Engineer: The target is a DUF2384 domain-containing protein from Pseudomonas.

Target sequence: MRWVMLPFSNGTIMKLTSDHKTAQMLTRAKQGVLESTRWLSATEIEGLCGVHGKGATDQTSGWLRDGKIFSIHHDGGDYFPSYALDELDGYRPIKAMSDVLRAFGPTKDSWGVACWFVSVNSYLGGKRPQDLLTTHPDQVVAAAYDELQGIPHG

Starting minibinder: MSEKLKKIMEKFEKQFEKAAENKDLEMVERIVDELEDVMDDIEPEDYIDFFAWLQNFAKRLASLMQKLR

The predicted pose of the binder on its target:
């Protein structure tokens, strides 16, 4: 029995058989993620902050390094999700975002995190984490822990 | 998420629970084979939800398989 590397996963756990169908499904899913919310470049975030610039790349690189936000790589650029930015805090990362990323640790790559945020979540009553991060941050953090620290059934 | 996807996920989760309760390595291996087959049945509208679920499910399945070997 054989599997290829799971898309959106860090490390090898189980490999699905690679084929053209799986590649098409993955491409379609990534497009859906990109269309699900506004994705911002570092320069666009600098513009929203309205500050006299430090290099936009230096600020967002620091956030990435400190685990305060995530980005996805697409078409040669890095993009940040608008739902992770707190407009009431000068468009800095929402504090709960770091807690979600900590809950996942190394188990998801950036696309996996993005996919989780846009997906329907049963712990959240069928809502999407990206729609609740600003209004119900503690519930979103709990949903992340529930997914990866849950007590094994059986 | 469609009702079709919900039923697919529920089926796999129940099989996982039974395999874990019974410590049934052969059932775990059959679940893996069935995951490969189900890929053809997933509708495009469900791809995001399916892959989000699959990331978690596949990790739990691999962990159970390793534990039972």
């Amino acid at each position: 029995m054989r599997w290829v590397m799971l898309p959106f996963s860090n490390g090898t756990i189980m490999k699905l058989t690679s084929d053209h169908k799986t590649a098409q499904m993955l491409t379609r899913a990534k497009q859906g993620v990109l269309e699900s919310t506004r994705w911002l470049s570092a320069t666009e975030i600098e513009g929203l902050c309205g500050v006299h610039g430090k290099g936009a790349t230096d600020q967002t690189s620091g956030w990435l390094r400190d685990g305060k936000i995530f980005s996805i790589h697409h078409d040669g650029g890095d993009y940040f999700p608008s739902y992770a930015l707190d407009e009431l805090d000068g468009y800095r990362p929402i504090k709960a975002m770091s807690d979600v990323l900590r809950a996942f640790g190394p188990t998801k790559d950036s696309w996996g995190v993005a996919c989780w945020f846009v997906s329907v979540n049963s712990y959240l009553g069928g809502k999407r984490p990206q729609d609740l991060l600003t209004t119900h941050p503690d519930q979103v953090v709990a949903a992340a822990y529930d997914e990866l620290q849950g007590i094994p059934h059986g | 998420m469609s009702e079709k996807l919900k039923k697919i996920m529920e089926k796999f989760e129940k099989q996982f629970e039974k395999a874990a309760e019974n410590k049934d390595l052969e059932m775990v291996e059959r679940i893996v084979d069935e995951l490969e087959d189900v890929m053809d049945d997933i509708e495009p509208e469900d791809y995001i939800d399916f892959f989000a679920w699959l990331q978690n499910f596949a990790k739990r399945l691999a962990s159970l398989m390793q534990k039972l070997r």

Analyst: Every structure and every verdict on binding here is a computed prediction, not a measurement.

Engineer: What happens with E36A and K59R in the binder?

Analyst: This mutant comes out far ahead in the prediction and becomes the template for further substitutions. In helix 2, A36 keeps the glutamate's contact with target L16 and adds target M1. In helix 3, the hydrogen bond from position 59 moves from the backbone of target T107 to that of E147. Alanine may fit better beside nonpolar side chains, but either substitution could account for the gain.

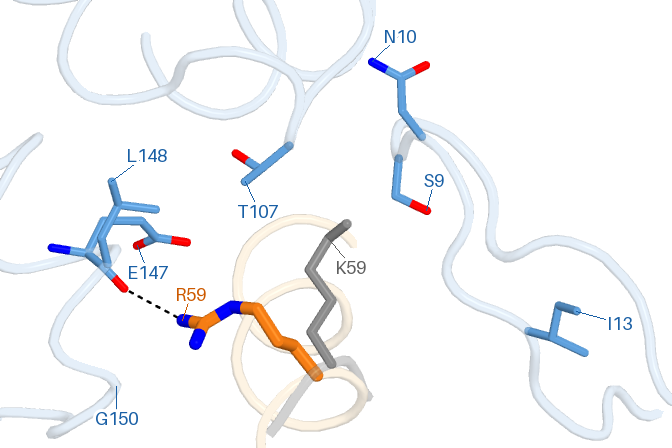
K59R near target T107 and E147, with the old side chain gray, the new one orange and target residues blue. Only one of the repeated predictions is pictured each time, with dashes for its possible hydrogen bonds; the text follows the consensus of the predictions, so the two can differ.

Engineer: And N56R on that template?

Analyst: It is predicted to be neutral, so N56 stays. Both side chains hydrogen-bond to the backbone of target E147. Arginine also rests against that residue, while contacts elsewhere with target M1, K15 and P152 drop away.

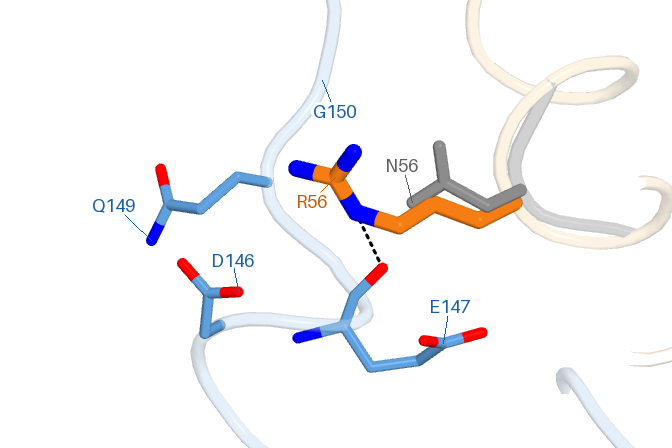
N56R beside target D146, E147 and Q149.

Engineer: How about V32A with A62S?

Analyst: The pair is predicted to be beneficial, and both join the template. Position 32 in helix 2 now meets target W3, binder D33 and A36 lie against target K15, and binder D40 hydrogen-bonds to target T17. A smaller residue at 32 may let the helix settle along this target loop. Position 62 has no consistent target contact before or after, though an indirect contribution is possible.

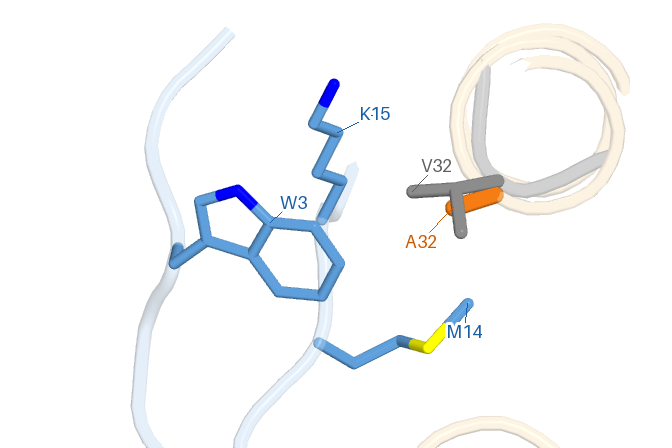
V32A with target W3, M14 and K15.

Engineer: What do P44W and R60N do?

Analyst: They come out far behind in the prediction and are dropped. At the start of helix 3, tryptophan touches target R28 as proline did. N60 stays against target G150 but lacks arginine's hydrogen bond to its backbone, and binder I48 loses target A29 and V33. The shorter reach at 60, the bulk at 44 or both could be responsible.

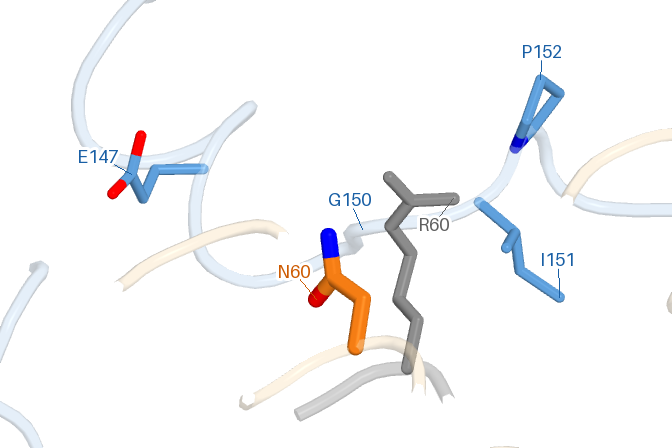
R60N near target E147, G150 and P152.

Engineer: What about Y47D together with N56S?

Analyst: That is predicted to be strongly deleterious. In helix 3, D47 retains tyrosine's contacts with target M25 and R28 and forms a salt bridge to R28, while S56 loses the hydrogen bond to target E147. The new charge pair apparently cannot make up for losing the aromatic ring, that bond or both.

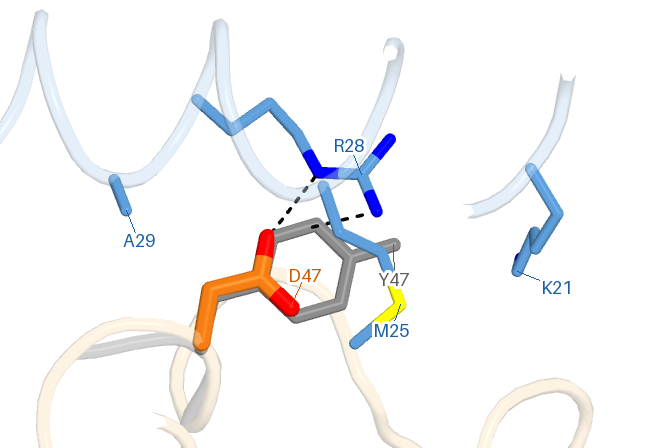
Y47D among target K21, M25, R28 and A29.

Engineer: How does I48R with R59H fare?

Analyst: It falls far behind in the prediction. In the template, I48 nestles among target A29, G32, V33, V118 and S119, and R59 bonds to the backbone of target E147. The mutant cannot be placed reliably, so its contacts are unknown. A charge in that largely nonpolar pocket is a plausible cause, but histidine's shorter reach may matter too.

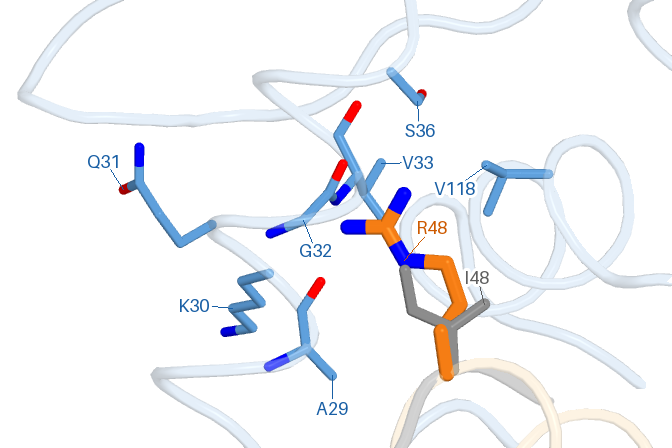
I48R laid onto the template's pose, near target A29, G32, V33 and V118.

Engineer: And E13Y, in helix 1?

Analyst: The prediction puts it level with the template, which keeps E13. Glutamate only grazes target P152, whereas tyrosine packs against it, as aromatic rings often do with proline. Binder P44 meanwhile loses target R28, and no net benefit emerges.

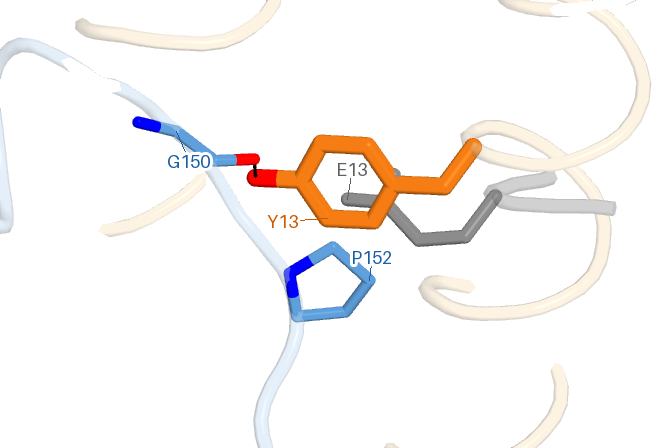
E13Y beside target G150 and P152.

Engineer: What follows from I48V and F50A?

Analyst: Together they are predicted to be highly deleterious. Valine still touches target A29 and G32 and makes a backbone hydrogen bond to S119, but no longer reaches V33 or V118. Alanine at 50 gives up phenylalanine's contact with target M25. Both remove nonpolar surface from helix 3, which probably explains the loss, though their shares cannot be separated.

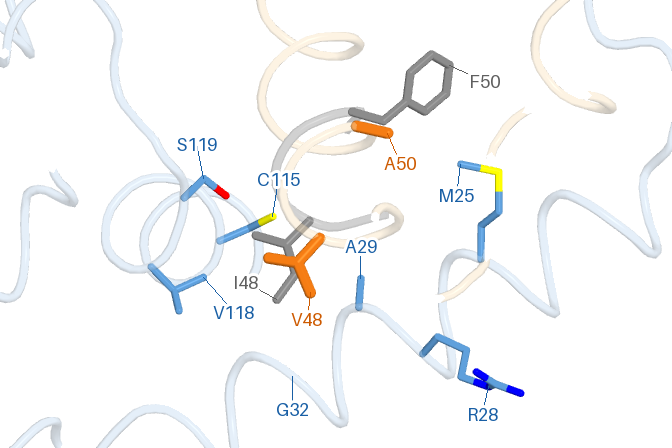
I48V and F50A with target M25, A29, G32, V118 and S119.

Engineer: What about L35F and M39E in helix 2?

Analyst: This mutant comes out behind in the prediction. Position 35 contacts target M14 either way. E39 keeps methionine's contacts with target L16 and M25 and hydrogen-bonds to T17 and T22, while binder D40 loses its bond to target T17. The new bonds may not repay the cost of putting a carboxylate between hydrophobic residues, although the larger F35 could also contribute.

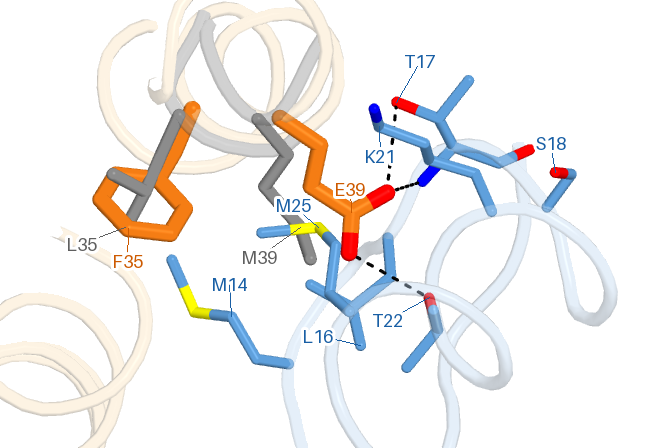
M39E and L35F near target M14, L16, T17, T22 and M25.

Engineer: How does M65R compare?

Analyst: It comes out ahead in the prediction and enters the template. Near the end of helix 3, arginine lies against target W3 just as methionine did. The difference appears at binder E29, which now touches and hydrogen-bonds to target W3 and forms a salt bridge with target K15. Arginine may help position that oppositely charged glutamate.

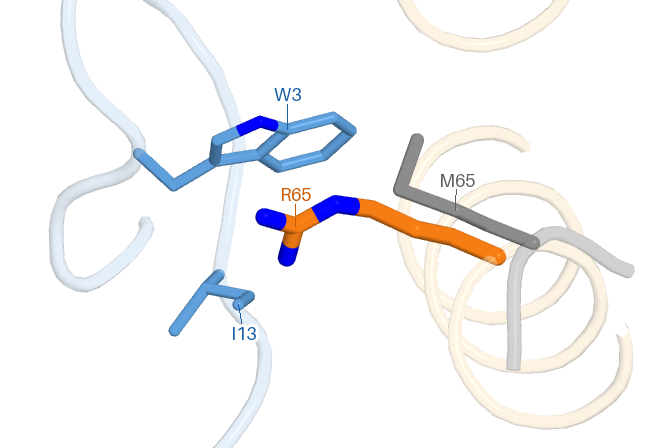
M65R with target W3 and I13.

Engineer: And D37E?

Analyst: Its predicted effect is neutral, and D37 remains. The longer side chain reaches from helix 2 to target M1, which aspartate scarcely brushes, and binder L61 picks up target W3. Contact with a chain end, often a flexible place, may be worth little.

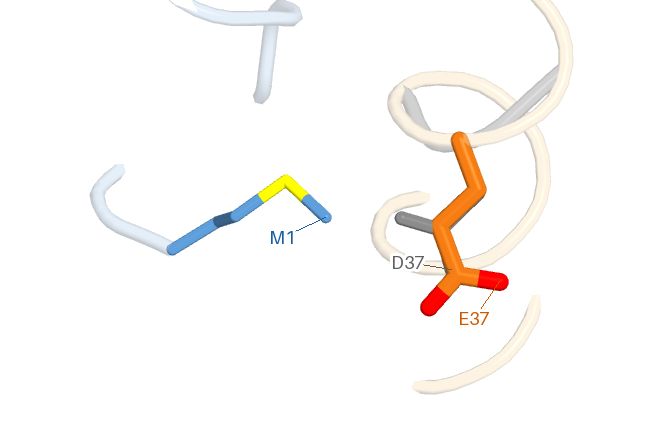
D37E beside target M1.

Engineer: What happens with D33K and A58H?

Analyst: The prediction places them far behind the template. K33 trades aspartate's salt bridge with target K15 for contact with target M1, and binder E29 loses its bridge to K15 too. In helix 3, A58 touches only target M14, whereas histidine also meets W3, L6, T12 and I13 and bonds to the backbone of I13 and M14. Repulsion from target K15, crowding of the loop or both may outweigh those added contacts.

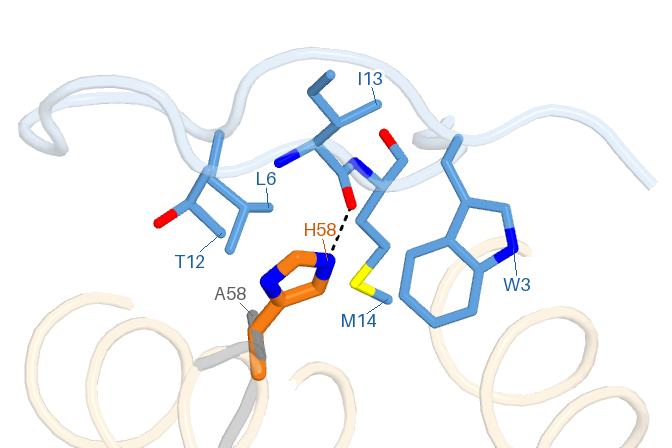
A58H among target W3, L6, T12, I13 and M14.

Engineer: How about E29L with P44Q?

Analyst: The combination is predicted to be deleterious. Leucine stays against target W3 but cannot supply glutamate's hydrogen bond to it or the salt bridge to target K15. Q44 keeps the contact with target R28 and adds a hydrogen bond. The cost may lie in the lost polar pairing at 29, or in losing proline's rigidity where helix 3 begins.

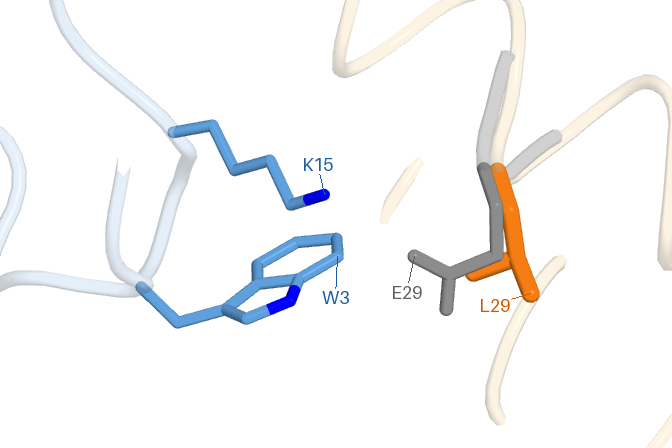
E29L near target W3 and K15.

Engineer: What does M39H do alone?

Analyst: It comes out behind in the prediction. Histidine keeps target L16 and M25 but exchanges T17 for K21. Binder A36 and D37 gain hydrogen bonds to target T17, while binder E29 and A32 lose target W3. Taken with the M39E mutant, this suggests that the site prefers a flexible, nonpolar side chain to a polar one.

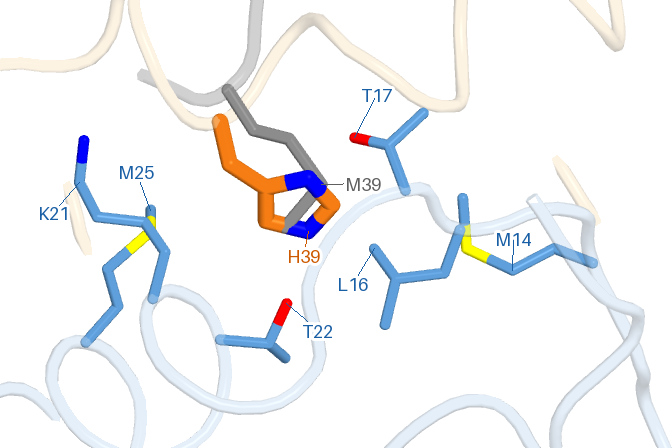
M39H with target L16, T17, K21 and M25.

Engineer: And A36E with A58S?

Analyst: These are predicted to be deleterious. The restored glutamate hydrogen-bonds to target T17 but lacks alanine's contact with target K15, and binder E29 comes away from target W3. S58 touches target M14 as alanine did. This fits a preference for a small residue at 36, although neither this mutant nor the earlier E36A one changes that position alone.

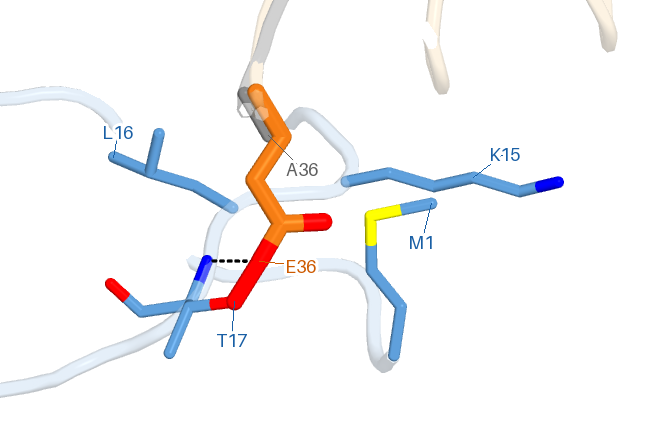
A36E beside target M1, K15, L16 and T17.

Engineer: What is the outcome for D40A and Y47E?

Analyst: They land far behind in the prediction. A40 cannot make aspartate's hydrogen bond to target T17. E47 still contacts target M25 and R28 and gains a salt bridge to R28, but loses tyrosine's hydrogen bond to target K21. An acid again seems a poor replacement for the ring, though in both cases another substitution may share the blame.

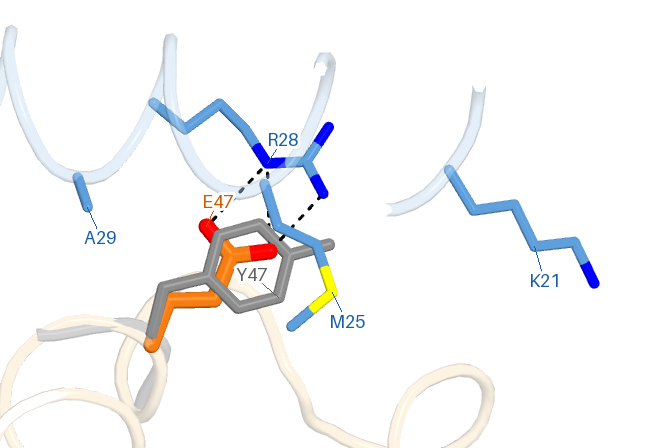
Y47E among target K21, M25, R28 and A29.

Engineer: How do D33S and L54I fare?

Analyst: A strongly deleterious effect is predicted. Serine loses the salt bridge to target K15 and hardly reaches it. In helix 3, position 54 switches from target L6 to M14, while binder L61 loses M14 and binder D40 loses its bond to target T17. The missing charge could be responsible, as could repacking around the β-branched isoleucine.

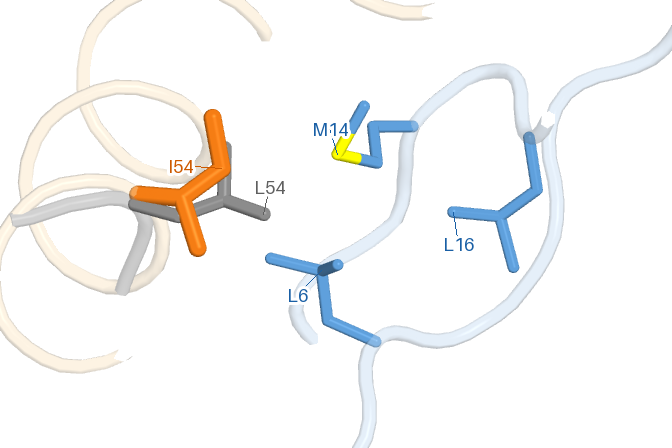
L54I with target L6, M14 and L16.

Engineer: Which design is the best overall?

Analyst: The template carrying V32A, E36A, K59R, A62S and M65R. It comes out far ahead of the starting design in the prediction, with a confidently modelled interface.

Final sequence: MSEKLKKIMEKFEKQFEKAAENKDLEMVERIADELADVMDDIEPEDYIDFFAWLQNFARRLSSLRQKLR

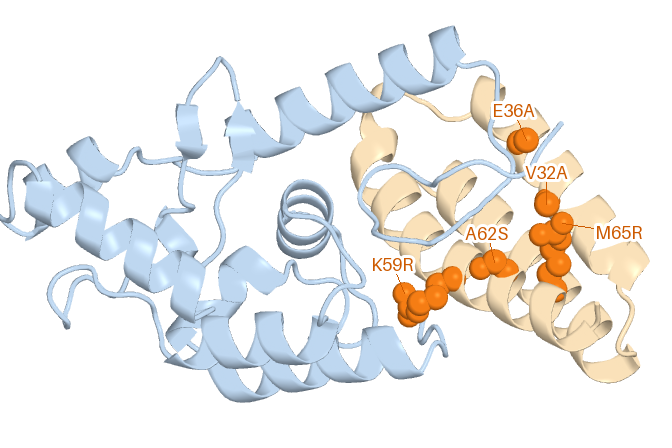
The whole final complex, with the target pale blue, the binder pale orange and side chains that differ from the start as orange spheres.

Engineer: What does this target want from a binder?

Analyst: The predictions favor a nonpolar core presented by helices 2 and 3. Binder I48 fills the pocket around target A29, V33 and V118, while binder M39, Y47, F50 and F51 gather around target M25. That argues for a full-sized aliphatic residue at 48, a flexible hydrophobic one at 39 and aromatic rings at 47 and 50. Along the target's N-terminal loop, the favored design has small residues at binder positions 32, 36 and 58, and leucine at 54.

Around that core, the predictions favor acids at binder 29 and 33 facing target K15, arginine at 65 beside target W3, and hydrogen bonds from binder D40 to target T17 and from binder N56 and R59 to the backbone of target E147.

They disfavor charged or polar replacements in the core, trimming its large side chains, and removing the acids near target K15, even when new contacts appear in exchange. The preferences at 39 and 65 are the firmest, because single substitutions support them; the rest are inferred from paired changes and modelled contacts.